# Mutating an antibody Fv against a STAS/SEC14 domain protein

The target is a STAS/SEC14 domain-containing protein from Cytophagales.

Target sequence: MPHTLINSFGKPYLITEWDEANQWLYNRWMGLLSTENVIQGAVEGLNLMQQTGATAILNDNREVTGSWNQANEYLAQEWMPRAVALGLRRFAHVLAPGIFAQMSAEQLHVHVGSQFEMQLFNDLDTARQWLQAARLATSA

Starting Fv, numbered sequentially along its heavy (H:) and light (L:) chains: VH: QVQLVQSGAEVKKPGASVKVSCKAFGYTFTAYFIHWVRQAPGQGLEWVGWINPKNGNTRYAQKFQGRVTMTRDTSISTAYMELSRLRSDDTAVYYCARLDVLLFDGFDSWGQGTMVTVSS VL: DIQMTQSPSSVSASVGDRVTIACQASQYITNFLNWYQQRPGKAPQLLIYKASNLQSGVPSRFSGSGSGTDFTLTINSLQPEDFATYYCQQSLKIPLTFGGGTKLEIK

Structure prediction before any mutation:
């Protein structure tokens, strides 16, 4: 069920899986992410959205280090239109501890605008609660 | 076996509109995006846009924005592409194509093509 | 937009030859590059997806390689039925774009 992506150094950088009980995709990113890592991970996430019908993503960056802002152009111009086309409604982003990773997430948030609901969180439990509350409100 | 069957050839005058249909067989219609690709006589292939049949969401190449509308009818497993304000340089074969399961794995099934001729 | 440049635009070869067709993307596309064969009067058919994966039912004499911006399609032991036009296509960025085509002619 979980899908693991490994960088050219043999280290995992993304574990992504369908949470059937909660009806969201859970993305656990880790390490310093190259633009290629983000693109491949975004593509894998889109494939899982298509397979599962997910409309919500829990994006966990707590283990991410450094900036990934260089990937935001791809995310804005290519990932977002596809995610919206697949029916994405809510994106919960759990922030990394480092300022440059946080700035990358803030820039992503600016690019989202009103296309879907995105919120930034400092911890996983609060992010989960936000997604769970939104699901109950829509009667999934 | 997967099959996409398109409507027949059309001849139109400049300024008119054309609507091409694409009926899907042999798979779950709502599980795959349908893309439209055109080919002018003696020329290469040009992407027009996509539709997700599950929810009707679309995306169009910028040059067609405002002139193309893609729709579907899930009850008959059929996608449609309508192109308005036709010009002579819209003369082409229009293909519908199914994108493989993983969104990025290429167009694994194509319709037979619909020739649209725009002439004065 | 990502421009896809194919070379050569045409090639003549004999049955049994090895033919290589090149495709260059104007921007980095990782491995999101597909190859199609189009016979005269027919729709394109998928040969190779994600640079190197052979589509089901495609003869093993076809292979693809490359990543980044530079890609190749190779036909080993050319057969008469391989007379066609070949297109590369990137699927990473909207709009999806195709190369200009390579017409393969059998001597």
């Amino acid at each position: 069920m979980p899908h693991t992506l490994i960088n050219s150094f043999g280290k995992p950088y993304l574990i992504t899986e369908w949470d059937e009980a909660n009806q969201w995709l859970y993305n656990r990113w880790m390490g310093l992410l190259s633009t290629e890592n983000v693109i491949q991970g975004a593509v894998e996430g889109l494939n899982l959205m298509q397979q599962t019908g997910a409309t919500a993503i829990l994006n966990d960056n707590r283990e991410v280090t450094g900036s990934w802002n260089q990937a935001n152009e791809y995310l804005a111009q290519e990932w977002m239109p596809r995610a919206v086309a697949l029916g994405l409604r809510r994106f919960a982003h759990v922030l990394a501890p480092g300022i440059f990773a946080q700035m990358s997430a803030e820039q992503l948030h600016v690019h989202v605008g009103s296309q879907f609901e995105m919120q930034l969180f400092n911890d996983l439990d609060t992010a989960r609660q936000w997604l769970q509350a939104a699901r109950l409100a829509t009667s999934a | 076996q997967v099959q996409l069957v398109q409507s027949g050839a059309e001849v139109k005058k400049p300024g008119a509109s054309v609507k091409v249909s694409c009926k899907a067989f042999g798979y779950t219609f709502t599980a795959y995006f349908i893309h439209w690709v055109r080919q002018a006589p003696g020329q290469g292939l040009e992407w027009v846009g996509w539709i997700n049949p599950k929810n009707g969401n679309t995306r169009y190449a910028q040059k067609f924005q405002g002139r193309v509308t893609m729709t579907r009818d899930t009850s008959i497993s059929t996608a449609y592409m309508e192109l308005s304000r036709l010009r002579s340089d819209d003369t082409a074969v229009y293909y519908c194509a199914r994108l493989d399961v993983l969104l990025f794995d290429g167009f694994d099934s194509w319709g037979q093509g619909t020739m649209v001729t725009v002439s004065s | 937009d990502i421009q896809m440049t194919q070379s050569p635009s045409s090639v003549s070869a004999s049955v049994g030859d090895r033919v290589t067709i090149a495709c260059q993307a104007s921007q980095y596309i990782t491995n999101f590059l597909n190859w199609y064969q189009q016979r005269p009067g027919k729709a394109p058919q998928l040969l190779i997806y994600k640079a190197s994966n052979l589509q089901s039912g495609v003869p093993s004499r076809f292979s693809g390689s490359g990543s980044g911006t530079d890609f190749t399609l190779t036909i080993n032991s050319l057969q008469p039925e391989d007379f066609a036009t070949y297109y590369c296509q990137q699927s990473l960025k909207i709009p999806l774009t195709f190369g200009g085509g390579t017409k393969l002619e059998i001597k």

Every structure and outcome here is a computer prediction, with nothing measured in a lab.

## 1. H:F104R

Which direction does predicted binding move with H:F104R? Sharply downward. In the starting design, H:Phe104 of CDR-H3 rests against the target's Val43, Leu46 and Arg82, whereas the mutant cannot be placed reliably. Arginine probably suits neither the hydrophobic neighbours nor the positive charge of Arg82. The starting design remains the template, the best design so far, on which the next mutation is made.

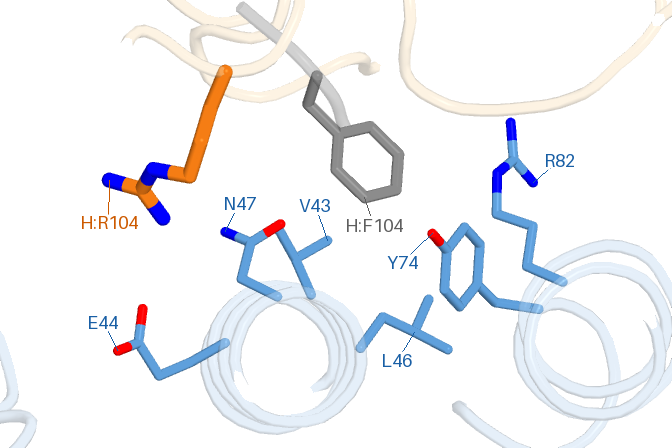
H:F104R overlaid on the template's pose, with the old side chain gray, the new one orange and target residues, including Val43, Leu46 and Arg82, blue. The close-ups each come from a single predicted structure, whose polar contacts are dashed; the description keeps to bonds found in a majority of the models.

## 2. H:L103R

Does H:L103R make this binder stickier to the target? No, it is predicted to be far less sticky. H:Leu103 in CDR-H3 lies against the target's Leu46 and Gln50. With arginine, no dependable binding arrangement emerges, suggesting that a long, charged side chain cannot replace this nonpolar packing.

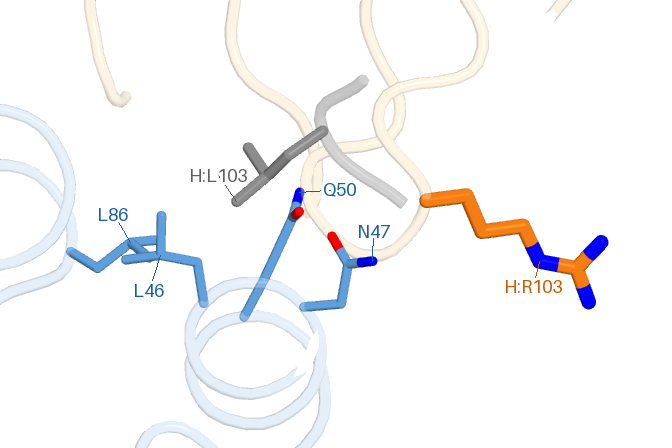
H:L103R overlaid on the template's pose, near target Leu46, Asn47, Gln50 and Leu86.

## 3. L:I94P

Does the L:I94P variant bind more tightly than the template? No, much less tightly, by prediction. L:Ile94 in CDR-L3 touches the target's Arg82 and hydrogen-bonds through its backbone to Glu78. The mutant's placement is uncertain, but proline lacks a backbone NH and restricts loop shape, and either property could disrupt that bond.

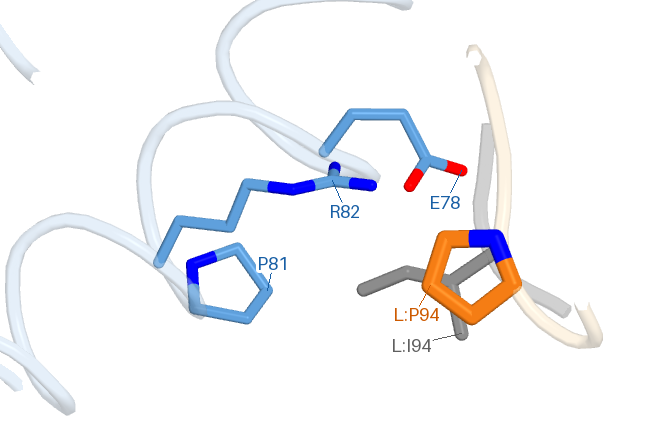
L:I94P beside target Glu78, Pro81 and Arg82.

## 4. H:L99E

What is H:L99E likely to do to binding? It is expected to enhance it. H:Leu99 in CDR-H3 has no consistent contact with the target, while glutamate forms a salt bridge with the target's Arg82. L:Ile94 also gains contact with target Pro81. The benefit plausibly comes from giving an unengaged position a complementary charge, and this design becomes the template.

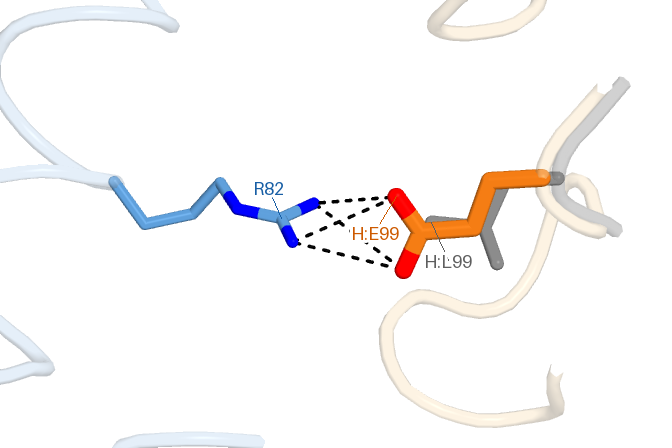
H:L99E with target Arg82.

## 5. H:F33W/L:L92V

Which way does modelled binding move with H:F33W/L:L92V? Steeply downward. In the template, H:Phe33 of CDR-H1 sits against the target's Arg82, Ala85 and Leu86, and L:Leu92 of CDR-L3 meets its Tyr74. The double mutant finds no convincing fit. Tryptophan may be too bulky, or valine too short, but the design cannot separate these effects. Neither mutation is kept.

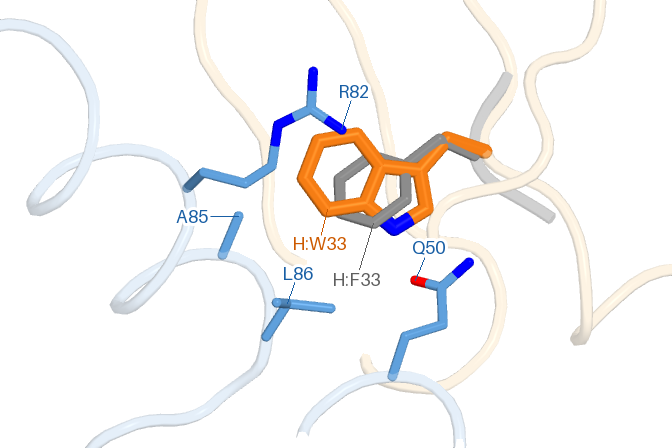
H:F33W overlaid on the template's pose, among target Gln50, Arg82, Ala85 and Leu86.

## 6. L:L92F/L:I94T

Does L:L92F/L:I94T make the binder stickier? Yes, it is computed to be stickier. In CDR-L3, L:Phe92 keeps leucine's contact with target Tyr74, adds a backbone hydrogen bond to it and reaches target Ile39. L:Thr94 gives up isoleucine's contact with target Pro81 but retains the backbone bond to Glu78, against which it now packs and forms a side-chain hydrogen bond.

Nearby, H:Arg59 gains a salt bridge with target Glu78 and a hydrogen bond to the backbone of Gln77, and L:Lys93 settles against target Tyr74. Both the aromatic ring and the hydroxyl seem well matched to their surroundings, though neither can be credited alone. The pair enters the template.

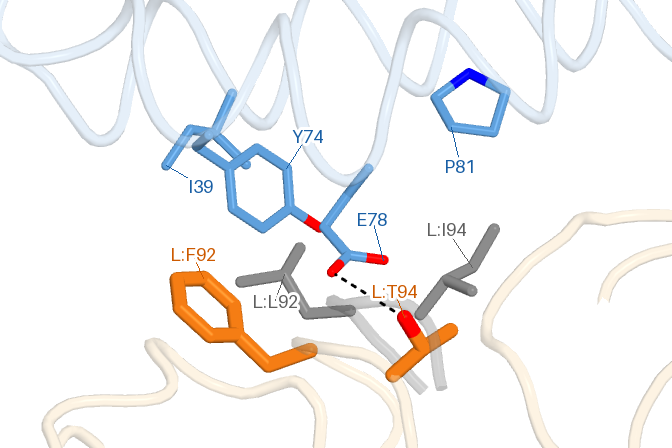
L:L92F/L:I94T with target Ile39, Tyr74, Glu78 and Pro81.

## 7. H:L102P

Does the H:L102P variant hold the target more tightly than the template does? No, its predicted hold is looser. H:Leu102 in CDR-H3 touches target Asn47, and proline keeps that contact while adding Leu46. The contacts do not explain the decline, although proline may strain the loop. Leucine stays.

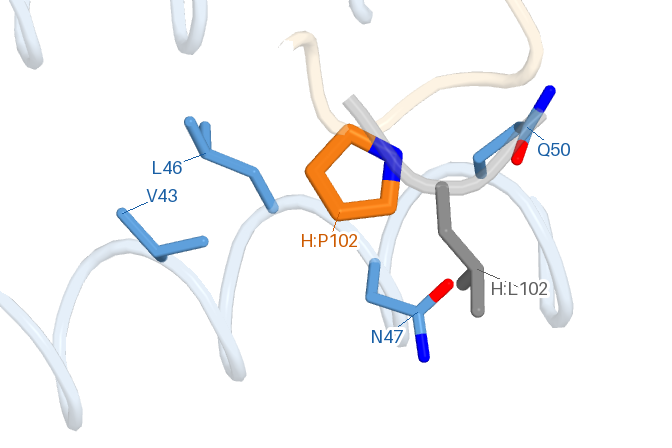
H:L102P near target Leu46 and Asn47, with the template overlaid on the new pose.

## 8. H:V101I/L:T30L

What is the likely effect of H:V101I/L:T30L? It is predicted to diminish binding. H:Val101 in CDR-H3 only grazes the target's Asn47 and Gln50, whereas isoleucine lies against Ala85 and Leu86. In CDR-L1, L:Leu30 keeps threonine's contact with target Glu36 and extends to Gln40.

H:Leu102 picks up target Gln50 and H:Phe104 picks up Arg82. However, H:Ala31 loses its backbone hydrogen bond to Gln50, H:Phe33 leaves Leu86 and H:Trp50 leaves Arg82. The new packing apparently fails to repay those losses, and the pair is dropped.

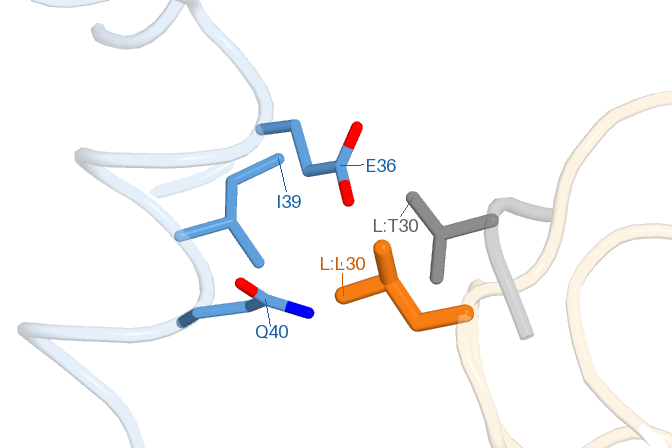
L:T30L beside target Glu36, Ile39 and Gln40.

## 9. H:L103R

Which direction does binding move with H:L103R on the present template? Far downward again, in the prediction. Here H:Leu103 contacts the target's Leu46 and Gln50 and also makes a backbone hydrogen bond to Asn47. The arginine variant once more has no trustworthy placement, so the gains elsewhere do not seem to make this charge tolerable.

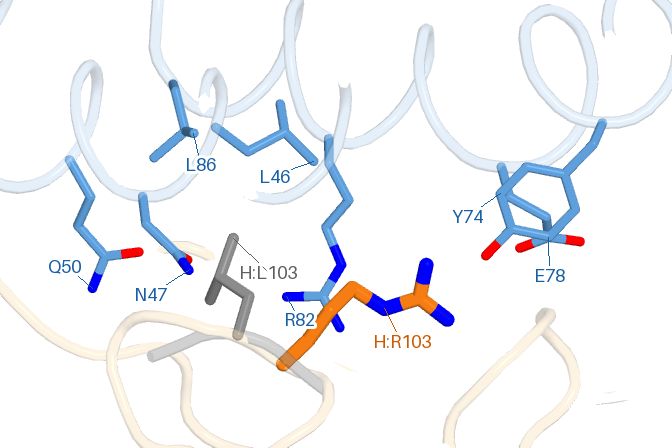
H:L103R overlaid on the template's pose, with target residues including Leu46, Asn47 and Gln50.

## 10. H:F104D

Is the binder stickier with H:F104D? No, it is modelled as far less sticky. The H:Phe104 ring covers the target's Val43 and Leu46, and with aspartate the complex cannot be modelled with confidence. Since both positive and negative replacements fare badly, the position probably needs hydrophobic bulk.

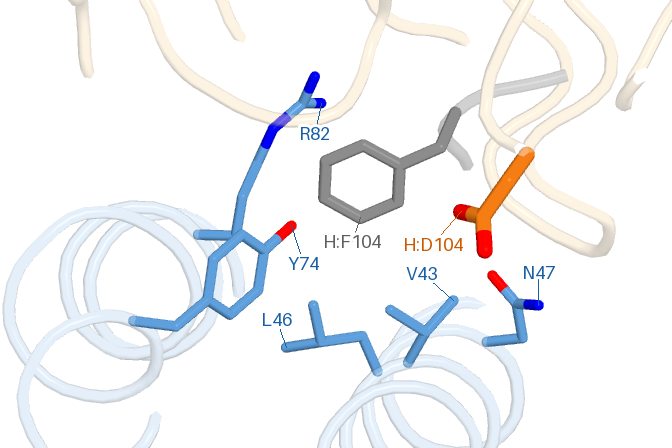
H:F104D overlaid on the template's pose, near target Val43, Leu46, Tyr74 and Arg82.

## 11. H:V101I

Does H:V101I alone give tighter binding than the template? No, predicted binding is much weaker. Isoleucine again trades valine's glancing contact with target Asn47 and Gln50 for Ala85 and Leu86, and H:Phe104 gains Arg82. The losses at H:Ala31, H:Phe33 and H:Trp50 seen in design 8 recur, suggesting that the larger side chain displaces its neighbours. L:T30L may have softened the damage in that design. Valine stays.

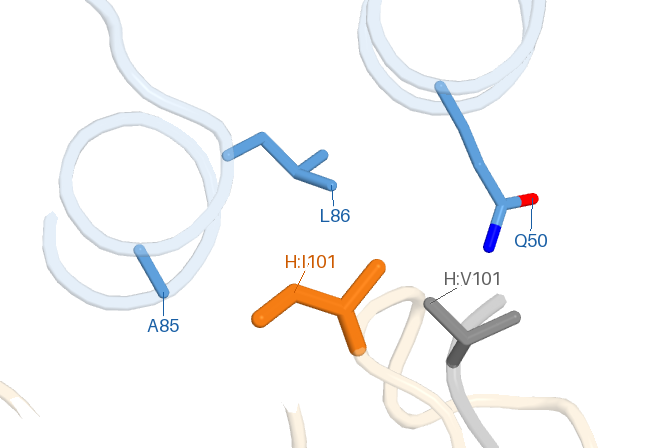
H:V101I near target Gln50, Ala85 and Leu86, with the template overlaid on the new pose.

## 12. H:N55D/H:L103P

What is H:N55D/H:L103P likely to do to binding? It is expected to diminish it. H:Asn55 in CDR-H2 hydrogen-bonds to the backbone of target Ala85, while aspartate, lacking the amide donor, merely brushes Val84. H:Pro103 loses leucine's packing on target Leu46 and Gln50 and its backbone bond to Asn47.

H:Phe33 gains target Pro81 and L:Tyr28 leans on Glu36, but H:Ala31, H:Phe33 and H:Trp50 suffer the same losses as in design 8. Either mutation could be responsible, and neither is kept.

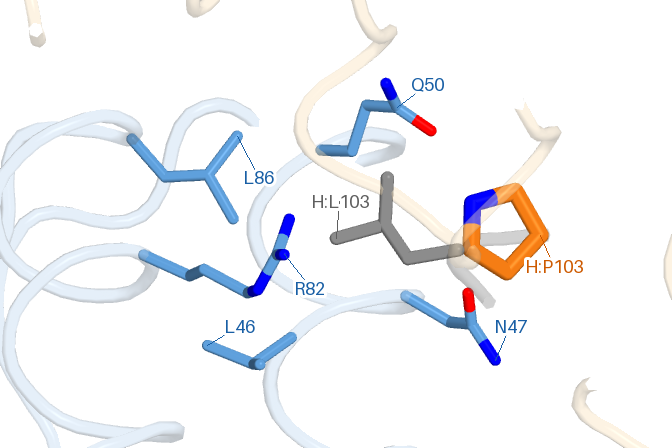
H:L103P with target residues including Leu46, Asn47 and Gln50.

## 13. H:E99S

Which way does computed binding move with H:E99S? Strongly downward. Glutamate's salt bridge to target Arg82 disappears, and the short, neutral serine finds no lasting partner. The binder shifts, bringing H:Val101 onto target Leu86 and H:Leu102 onto Leu46 and Gln50. Meanwhile, H:Phe33 loses Arg82 and Leu86, and H:Ala31 loses its bond to Gln50. Glutamate outperforms both leucine and serine, probably because its charge anchors the pose, and it stays.

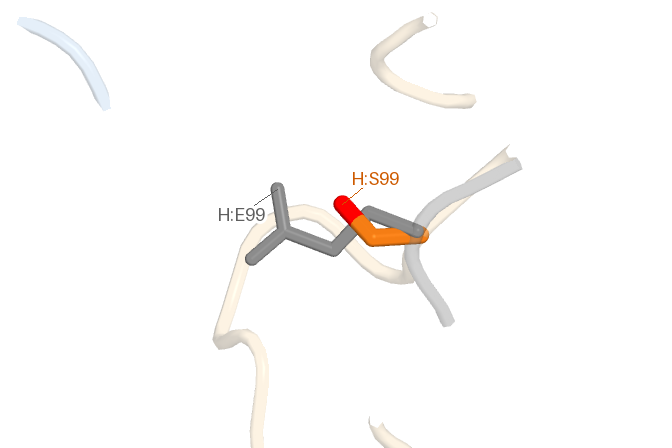
H:E99S with the template overlaid on the new pose and no target residue close enough to draw.

## 14. H:N57A

Does H:N57A make this binder stickier? Yes, according to the prediction. H:Asn57 in CDR-H2 hydrogen-bonds to the target's backbone in the starting design, but in the present template it only rests on target Ala85. Alanine preserves that contact, while H:Trp50 loses target Pro81. The contacts offer no clear reason for the gain, though removing an unpaired polar group may help. This design becomes the template.

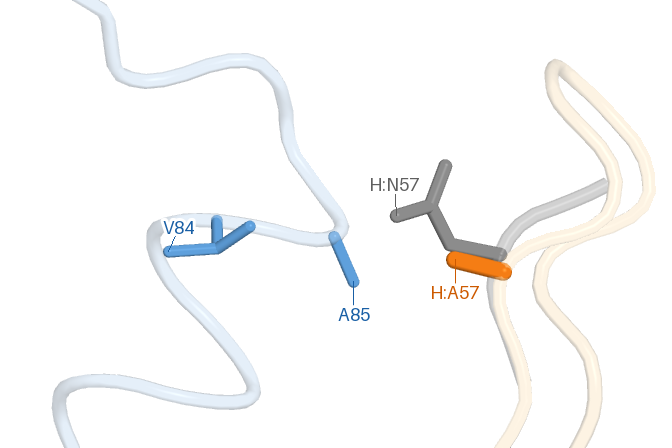
H:N57A beside target Val84 and Ala85.

## 15. H:F33Y

Does the H:F33Y variant bind more tightly than the template? No, it is predicted to bind far less tightly. Tyrosine keeps phenylalanine's contacts with target Arg82 and Ala85 and adds a hydrogen bond to the backbone of Pro81, but it no longer touches Leu86. L:Thr30 also loses a hydrogen bond to target Gln40. Accommodating the hydroxyl may pull the ring from its hydrophobic seat, and phenylalanine is retained.

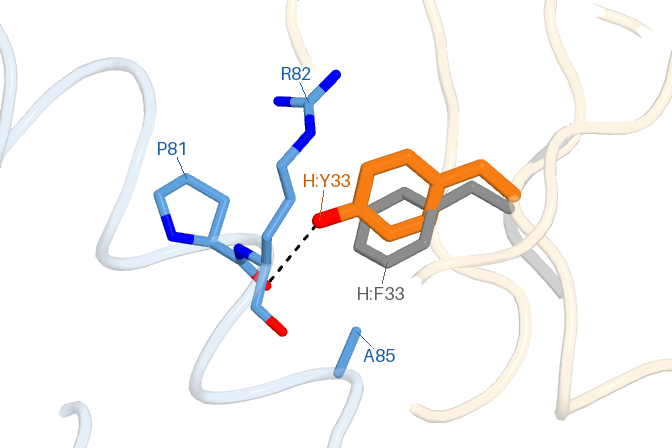
H:F33Y near target Pro81, Arg82 and Ala85, with the template overlaid on the new pose.

## 16. H:R59I

What is H:R59I likely to do? It is expected to weaken binding. H:Arg59 in CDR-H2 forms a salt bridge with target Glu78, hydrogen-bonds to the backbone of Gln77 and lies against Pro81. Isoleucine keeps only the Pro81 contact, and the bond from L:Thr30 to target Gln40 also goes. Arginine's charged tip appears to matter here, and the template is unchanged.

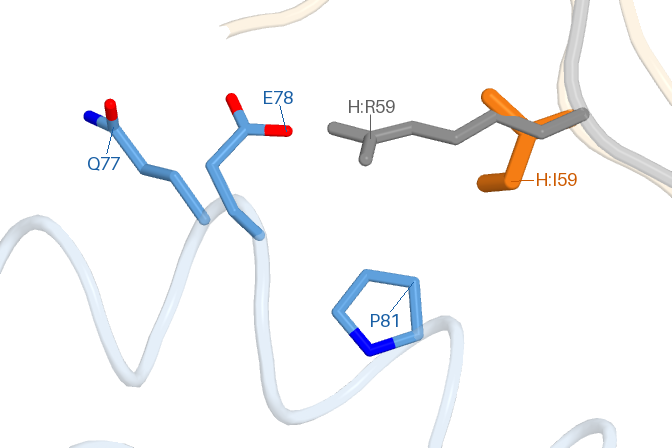
H:R59I with target Gln77, Glu78 and Pro81.

## The resulting design

The best design carries H:N57A/H:L99E/L:L92F/L:I94T. It is predicted to bind far better than the starting Fv, and its interface is modelled with confidence.

Final sequence: VH: QVQLVQSGAEVKKPGASVKVSCKAFGYTFTAYFIHWVRQAPGQGLEWVGWINPKNGATRYAQKFQGRVTMTRDTSISTAYMELSRLRSDDTAVYYCAREDVLLFDGFDSWGQGTMVTVSS VL: DIQMTQSPSSVSASVGDRVTIACQASQYITNFLNWYQQRPGKAPQLLIYKASNLQSGVPSRFSGSGSGTDFTLTINSLQPEDFATYYCQQSFKTPLTFGGGTKLEIK

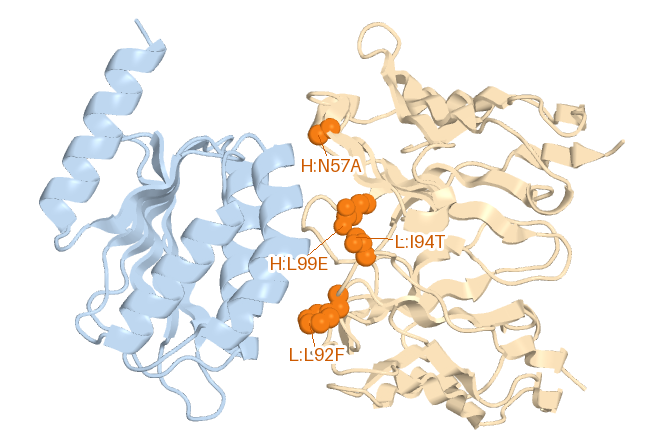
The final complex, with the target pale blue, the binder pale orange and the side chains of H:N57A/H:L99E/L:L92F/L:I94T as orange spheres.

## What this target wants from a binder

The predictions favor hydrophobic packing on the target's helices, supported by matched charges. H:Phe104 covers target Val43 and Leu46, with leucine preferred beside it at H:102 and H:103, while H:Phe33 lies against target Arg82, Ala85 and Leu86. An acidic H:Glu99 pairs with target Arg82, and a basic H:Arg59 with Glu78. In the light chain, the aromatic L:Phe92 near target Ile39 and Tyr74 is favored together with the hydroxyl-bearing L:Thr94 at Glu78. Alanine is enough at H:57, facing target Ala85.

The predictions disfavor charge at H:104, arginine at H:103, proline at the tested CDR-H3 and CDR-L3 positions, and even modest enlargement of H:Val101 or H:Phe33. A new contact at those last two positions comes with the loss of established ones, so judge each mutation by what happens across the whole interface.